# Antibody mutations against the lectin domain of PMRIPt

The surface this antibody covers is mostly loops, rich in polar side chains, with an exposed tryptophan on an adjoining strand. It belongs to the ricin B-type lectin domain of PMRIPt, a ribosome-inactivating protein from Polygonatum multiflorum. Every structure and binding effect described here is computed rather than measured.

Target sequence: GEPTRRISGLDGLCMDVRNESNNDGIPIQLWPCGAQRNQQWTFHTDGTIQSMGKCMTSNGYHPGDYVMIFNCSTAPVPDATKWVVSIDGSITNPHSGLVLTAPQAAQTTILLVVRNTHSAKQGRSVGDD

Starting antibody variable domains: VH: QVQLVQSGAEVKKPGASVKVSCKASGYTFTKHAYNWVRQATGQGLEWMGWMIPRPPDTGYAQKFQGRVTMTRNTSISTAYMELSSLRSEDTAVYYCARDVGYSPSNPKTSTSVWGQGTTVTVSS VL: QSVLTQPPSVSAAPGQKVTISCSGSSSNIGSNSVYWYQQLPGTAPKLLIYSDDDRPSGIPDRFSGSKSGTSATLGITGLQTGDEADYYCGTYDDSADNVRVFGGGTKLTVL

Predicted starting complex, target first:
């Protein structure tokens, strides 16, 4: 099956679609972990990671581009909707090689894609508490 | 049991400040977001702001920006809301509330929790 | 006035169904999750619905939520006299990050 999980990291904050919004282009942020659907991420066999039926994606392939949700069929950046979860907890876009990163361990921090630096800011825990 | 217990009623003069406390028990205080909401007699609910205990952060409704401060003391699992420059229209019941949590090992903690409310009366 | 508009009151007989509407805009209900709260007389509010249509533990399935466009609806079936309360909708508003708004409330009378 395609499991649905929370994604957390440094300081135990969860990846959260801002404002519980289902609009295309809404940033993904850090927030305290909760039961709401905007913190539930389904890991699909096609390599997408989805919340509320929309794909986690970056707004480009450059280091520092932010991470957002977008309609999986109309997402503006080709292949930015695909992710690989590694044993070390990094979540990488295989096309760009960039790694999902929380630049600060604070709520409302927008997740970015950056070069792999093997930083704790790039280590995610996938699962329930 | 999971609960939020607020400090007692306050009577204040215009221009004073009030600080309401909200003590959490039965769960890990620092893993949740907290909201403060007030309700004047016979009126609806009014959102004042959110507070996150760790790392600390806040966001205030524009109406209260500059008059409200939301803080916490994590060692005693307590959130605080302080409202300054009080006016008669600030007379209300003030509630703290925890957002809906998630725990697969204890589903009963997957609910929102509200304090009992603190009545603040501002009279000249 | 409230950003979200609710009827001031609704009524229905025991055993019947009632709906309570909540009208907003594209910057709140149209984009963001809707919450519903019940406030029994003299008590703090209680969450009935989050994420548009999910119930927290302990809320019976005769309470339901739905959303279409910029409007949300709370449905209550099998009305009981204990359901007499004020009901509020709430949602995030896009005016700022993580900002919330409430409707003006609806008083339900069970006759």
């Amino acid at each position: 099956g395609e499991p649905t999980r929370r994604i957390s990291g440094l300081d135990g904050l969860c990846m959260d679609v801002r404002n519980e919004s289902n609009n295309d282009g809404i940033p993904i942020q850090l927030w305290p972990c909760g039961a709401q659907r905007n913190q539930q991420w389904t890991f699909h066999t096609d390599g997408t990671i989805q919340s509320m039926g929309k794909c986690m994606t970056s707004n480009g392939y450059h280091p520092g581009d932010y991470v957002m949700i977008f309609n999986c069929s109309t997402a503006p950046v080709p292949d930015a909707t695909k992710w690989v979860v590694s044993i070390d907890g990094s979540i990488t876009n295989p096309h760009s090689g960039l790694v999902l990163t929380a630049p600060q361990a604070a709520q409302t921090t927008i997740l970015l894609v950056v070069r792999n630096t093997h930083s704790a800011k790039q280590g995610r825990s996938v699962g329930d508490d | 049991q999971v609960q939020l217990v607020q400090s007692g009623a306050e009577v204040k003069k215009p221009g004073a400040s009030v600080k309401v406390s909200c003590k959490a028990s039965g769960y890990t205080f620092t893993k949740h977001a907290y909201n403060w909401v007030r309700q004047a007699t016979g009126q609806g609910l009014e959102w004042m702001g959110w507070m996150i205990p760790r790392p600390p952060d806040t966001g205030y409704a524009q109406k209260f920006q500059g008059r409200v401060t939301m803080t916490r003391n994590t060692s005693i699992s307590t959130a605080y809301m302080e409202l300054s420059s009080l006016r008669s229209e600030d007379t209300a019941v003030y509630y703290c509330a925890r957002d809906v949590g998630y725990s697969p090992s204890n589903p009963k903690t997957s609910t929102s929790v509200w304090g009992q409310g603190t009545t603040v009366t501002v009279s000249s | 006035q409230s950003v979200l508009t609710q009827p001031p009151s609704v009524s229905a007989a025991p055993g019947q169904k009632v709906t309570i509407s909540c009208s907003g805009s594209s910057s709140n209900i149209g984009s963001n999750s809707v919450y519903w709260y019940q406030q029994l007389p003299g008590t703090a509010p209680k969450l009935l619905i989050y994420s548009d249509d999910d119930r927290p533990s302990g809320i019976p399935d005769r309470f339901s939520g739905s959303k279409s466009g910029t409007s949300a609806t709370l449905g209550i079936t099998g009305l009981q006299t204990g359901d007499e309360a004020d009901y509020y909708c709430g949602t995030y508003d896009d005016s700022a990050d993580n900002v919330r708004v409430f409707g003006g409330g609806t008083k339900l009378t069970v006759l």

Heavy and light chain residues carry the prefixes H: and L:, while target residues have none. Numbering runs sequentially along each chain instead of following an antibody scheme.

At the start, the heavy chain lies against W31, A35 and Q107, and the light chain follows the loop from R18 to N23 and pairs two acidic residues with R37. Each trial mutates the parent sequence, the best design so far, and is compared with it.

1. The mutations are D to K at position H:57, D to E at position L:54 and N to Y at position L:98. Together they are expected to help. In the second heavy loop, H:57 exchanges packing against Q107 for a hydrogen bond to T108. In the second light loop, L:54 keeps its salt bridge to R37. In the third, L:98 gives up a hydrogen bond to Q29 but keeps its backbone bond to N19 and now meets W31 with an aromatic ring. The credit cannot be divided, and all three enter the parent sequence.

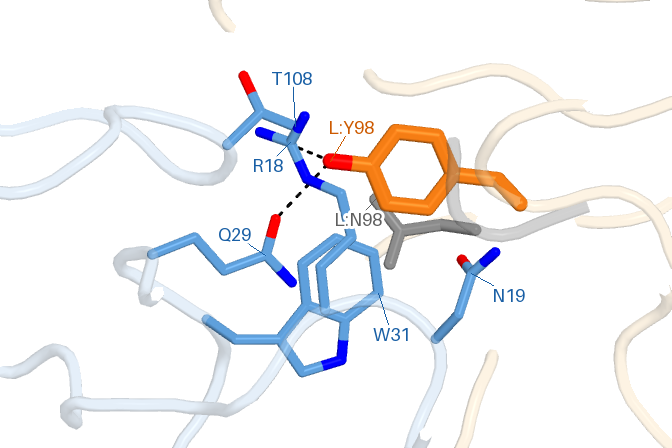
N to Y at position L:98, with the old side chain gray, the new one orange and target residues, including N19, Q29 and W31, blue. Throughout, dashed lines are the polar contacts of just the one model drawn; the text counts only contacts that most of the models share.

2. With N to S at position L:32, the antibody is more likely to bind, by the model. The asparagine in this first light loop rests against S21, whereas serine hydrogen-bonds to the backbone of N19. A smaller residue probably fits better beside this target loop, even though L:S31 loses its bond to N23. The serine is kept.

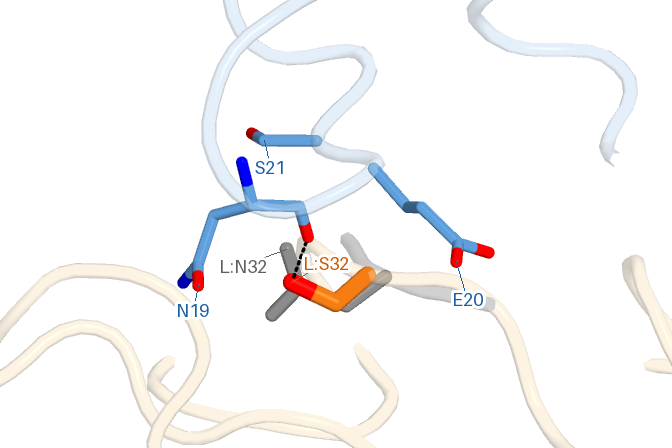
N to S at position L:32, beside N19, E20 and S21.

3. Pairing T to Y at position H:111 with D to I at position L:97 is expected to help. Neither residue at H:111 makes lasting contact with the target. At L:97, a salt bridge to R18 and a hydrogen bond to Q29 disappear, and isoleucine lies against both R18 and T108. It plausibly suits the carbon-rich parts of those side chains, though this trial does not isolate it. Both mutations carry forward.

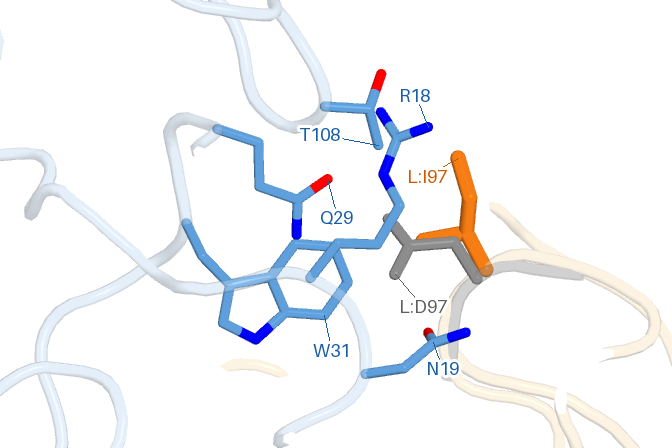
D to I at position L:97, with R18, Q29 and T108.

4. This trial combines W to H at position H:50, V to Y at position H:100 and S to N at position L:31. By the model, binding becomes less likely. H:50 loses its contact with W31, H:100 trades a backbone bond with A35 for a hydrogen bond to E20, and L:31 drops its bond to S21 while reaching N23. Any of these losses could matter, and the parent sequence stays.

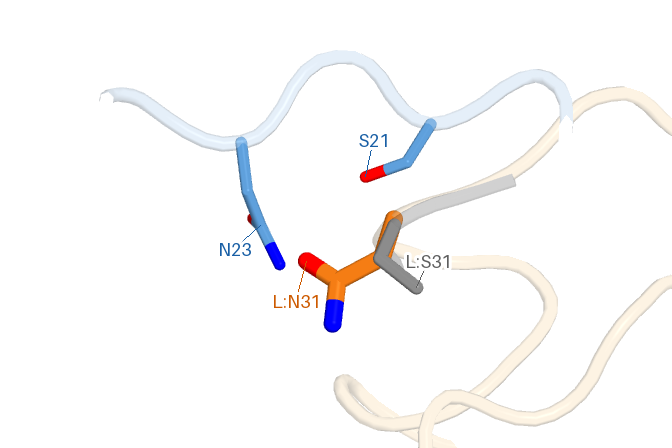
S to N at position L:31, near S21 and N23.

5. The light chain takes S to T at position L:32, I to N at position L:97 and Y to N at position L:98. The set is expected to hurt badly. L:32 loses its bond to N19, and L:97 no longer reaches T108. In the current parent sequence, L:Y98 hydrogen-bonds to D16 and N38 and nestles among D16, N19, E20 and W31. Asparagine keeps W31 and the backbone bond to N19 and adds a bond to Q29, but seems too short for the rest. None is kept.

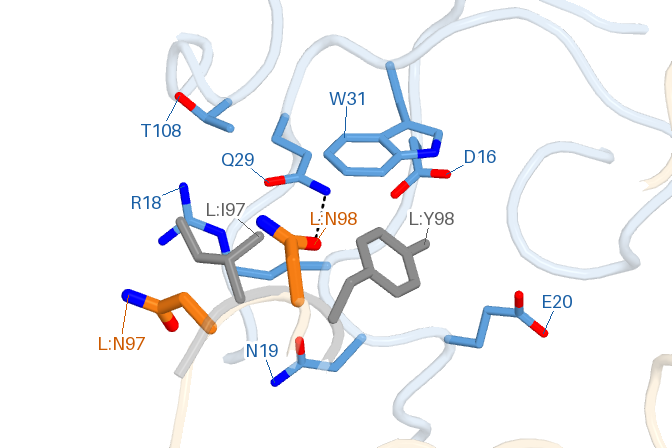
Y to N at position L:98 and I to N at position L:97, with D16, R18, W31 and T108.

6. With S to N at position L:32 and I to D at position L:97, the design is far less likely to bind, by the model. Both restore starting residues. Asparagine loses the bond to N19, while aspartate regains the R18 salt bridge but leaves T108, and H:W50 comes away from W31. The charge pair apparently cannot make up the difference, and both mutations are dropped.

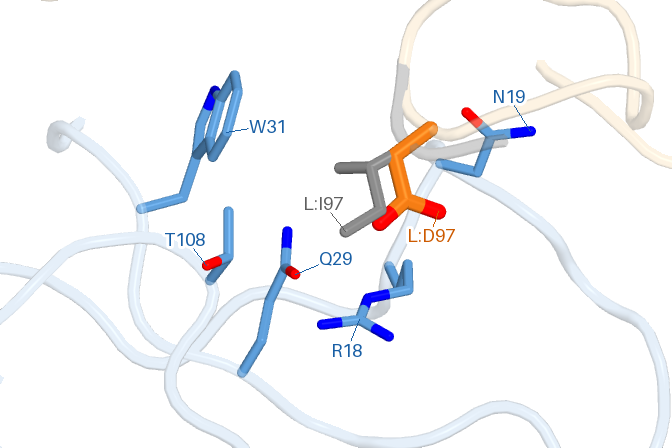
I to D at position L:97, with R18, W31 and T108.

7. Here the mutations are H to Y at position H:32, R to S at position H:54 and I to D at position L:97. They are expected to hurt and are discarded. H:32 only grazes the target either way, and H:54 loses its backbone bond to Q107. Aspartate again exchanges T108 for the salt bridge, as heavy chain contacts with W31 and P32 fall away. The contacts do not explain why the penalty is smaller than in trial 6.

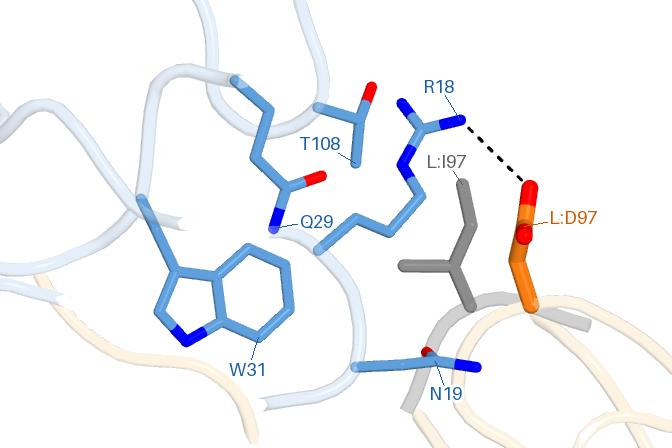
I to D at position L:97, among R18, Q29 and T108.

8. Combining K to F at position H:31 with Y to H at position L:98 makes binding less likely, by the model. H:31 stays at the fringe of the interface. Histidine at L:98 retains W31 and bonds to Q29, but loses D16, E20 and N38. That shorter reach is the likelier cause, and neither mutation is kept.

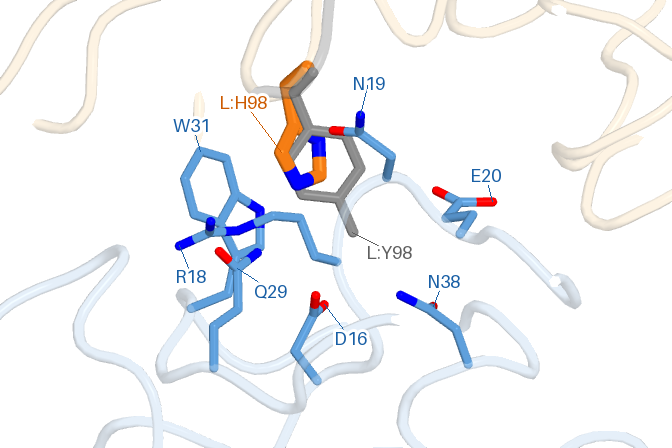
Y to H at position L:98, with D16, Q29, W31 and N38.

9. This trial makes A to P at position H:33, E to L at position L:54 and Y to N at position L:98. The combination is expected to hurt. Proline gains contact with P32, but leucine can only lean on R37 without pairing with its charge, and asparagine again misses D16 and N38. Either loss could be responsible, and the parent sequence stands.

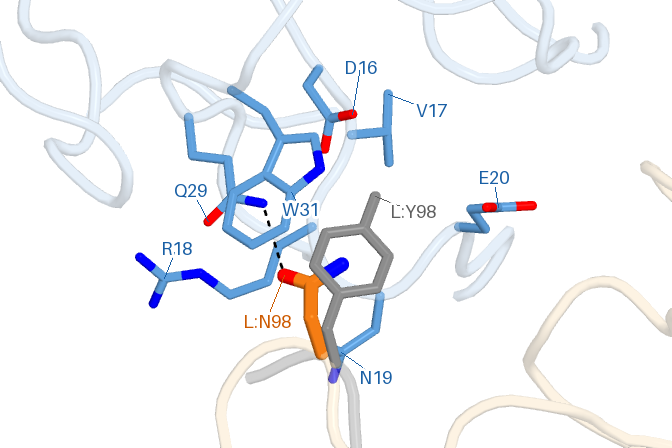
Y to N at position L:98, near D16, N19, Q29 and W31.

10. On its own, S to A at position L:32 leaves predicted binding about the same. Alanine cannot make serine's hydrogen bond to N19 and only brushes the loop. This suggests that the gain in trial 2 owes more to small size than to that bond. Serine stays.

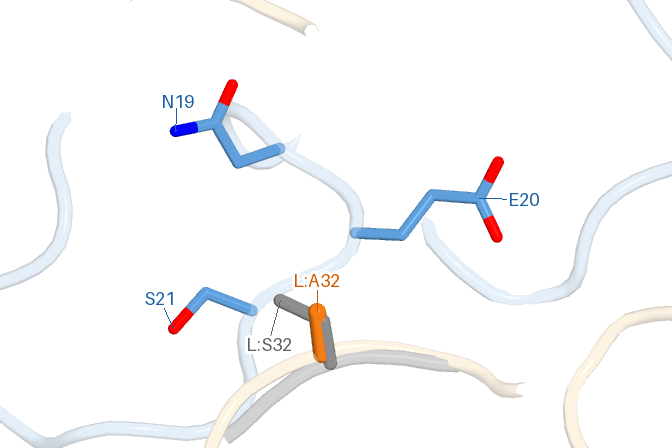
S to A at position L:32, beside N19, E20 and S21.

11. The single mutation D to N at position H:99 is expected to make little difference. In the third heavy loop, aspartate hardly meets W31 and Q36, while asparagine donates a hydrogen bond to the backbone of C33. Lost light chain contacts with E20 and Q36 may offset that gain. The mutation is not adopted.

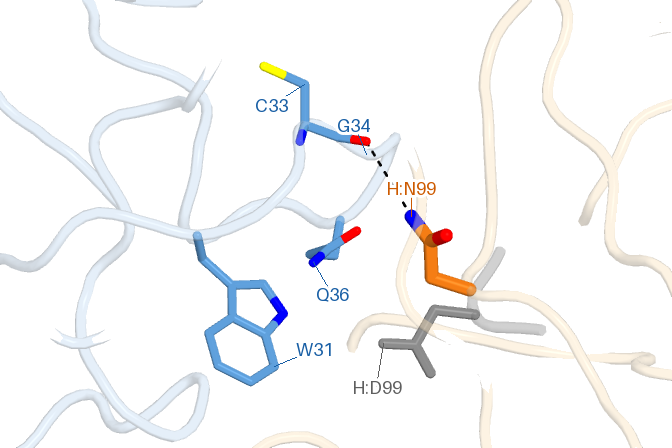
D to N at position H:99, with W31, C33, G34 and Q36.

12. The heavy chain takes H to Y at position H:32, R to S at position H:54 and S to A at position H:110. By the model, binding is about as likely as before, so the parent sequence stays. H:Y32 and H:A110 only skim the target, and this time H:54 keeps its backbone bond to Q107. The first two mutations also appear in trial 7, which points to L:D97 as the probable problem there.

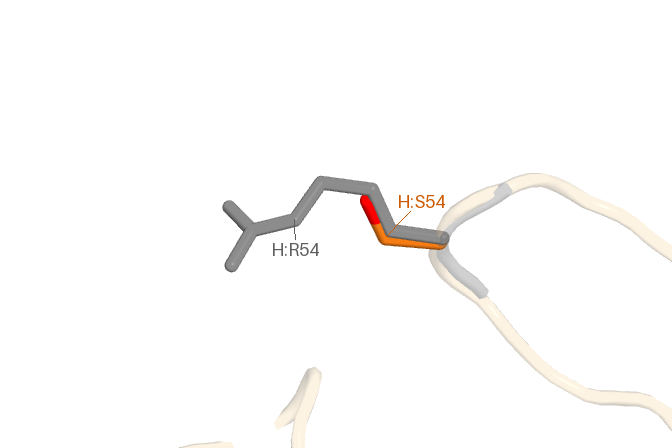
R to S at position H:54, with no target residue near enough to draw.

13. Together, R to H at position H:54, S to D at position L:31 and Y to H at position L:98 are expected to hurt. H:54 lets go of Q107, and L:31 swaps a bond to S21 for one to N23. Histidine at L:98 loses the same partners as in trial 8, making it a recurring suspect. All three are set aside.

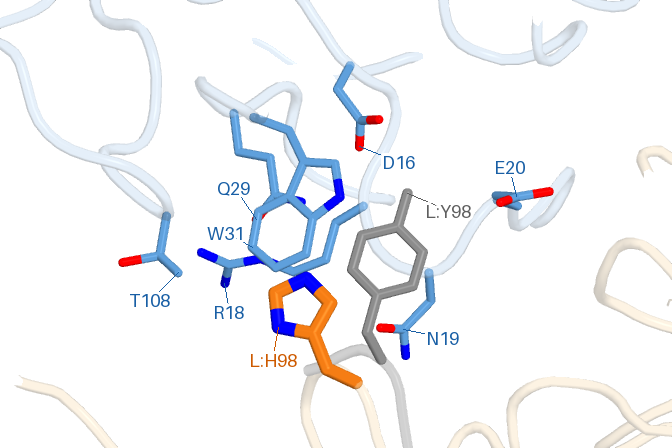
Y to H at position L:98, among D16, E20, Q29 and W31.

14. With only I to Q at position L:97, the antibody is much less likely to bind, by the model. Glutamine keeps R18 but loses T108. Three heavy chain contacts also go: H:W50 with W31, H:I52 with P32, and the backbone bond from H:P55 to Q107. Isoleucine may therefore help seat both chains, and it stays.

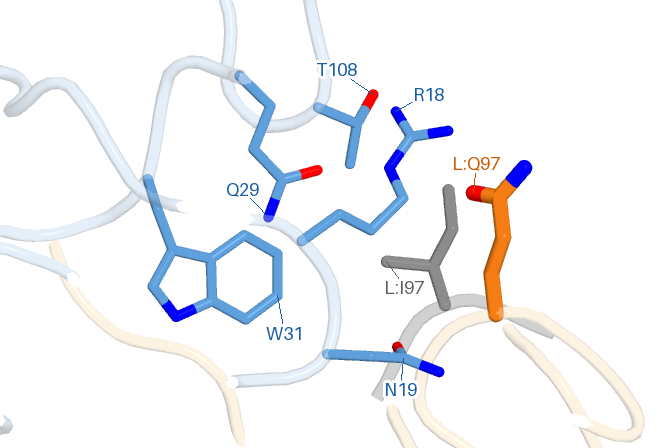
I to Q at position L:97, with R18, W31 and T108.

15. The pair I to D at position L:97 and Y to N at position L:98 is expected to hurt greatly. The R18 salt bridge returns, but these positions lose T108, D16, E20 and N38, and the same three heavy chain contacts vanish. Short polar residues seem to fill this patch poorly, and neither is kept.

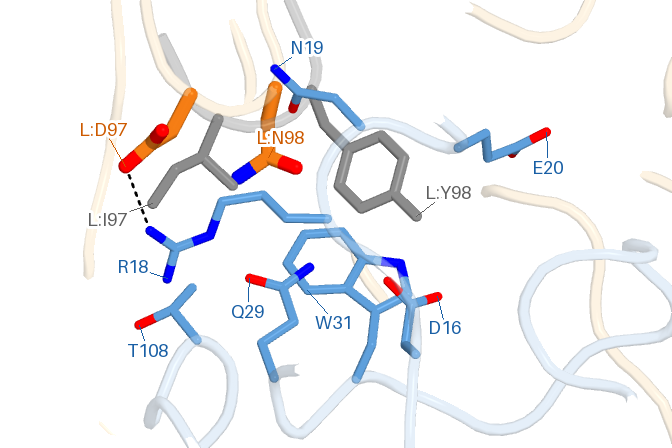
Y to N at position L:98 and I to D at position L:97, with D16, R18, W31 and T108.

The best design is the one from trial 3, carrying H:K57, H:Y111, L:S32, L:E54, L:I97 and L:Y98. By the model, it is far more likely to bind than the starting antibody, and its interface is predicted with confidence.

Final sequence: VH: QVQLVQSGAEVKKPGASVKVSCKASGYTFTKHAYNWVRQATGQGLEWMGWMIPRPPKTGYAQKFQGRVTMTRNTSISTAYMELSSLRSEDTAVYYCARDVGYSPSNPKTSYSVWGQGTTVTVSS VL: QSVLTQPPSVSAAPGQKVTISCSGSSSNIGSSSVYWYQQLPGTAPKLLIYSDDERPSGIPDRFSGSKSGTSATLGITGLQTGDEADYYCGTYDDSAIYVRVFGGGTKLTVL

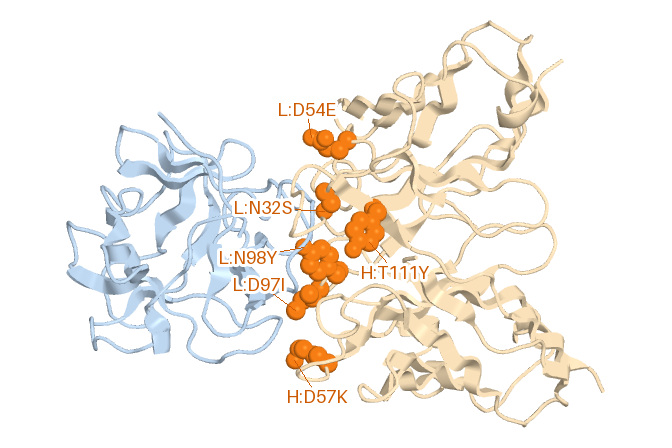
The final complex, with the target pale blue, the antibody pale orange and side chains that differ from the start as orange spheres.

For this target, the predictions most clearly favor a hydrophobic side chain at L:97, with isoleucine spanning R18 and T108. Next to it they favor tyrosine at L:98, which covers W31 and reaches D16 and N38, although that position never changes alone. At L:32 they favor a small residue, either serine or alanine.

The rest of the modelled interface relies on aromatic and aliphatic residues: H:W50 and H:I52 on W31, and H:V100 and H:Y102 around A35. The hydroxyls of L:S33 and L:Y35 meet E20, and the acidic L:D53 and L:E54 pair with R37. None of these is tested by itself.

The predictions argue against polar or acidic residues at L:97, even when they offer a salt bridge, against asparagine at L:32, and probably against histidine or asparagine at L:98. On this polar surface, they appear to reward a close fit more than one extra hydrogen bond or charge pair.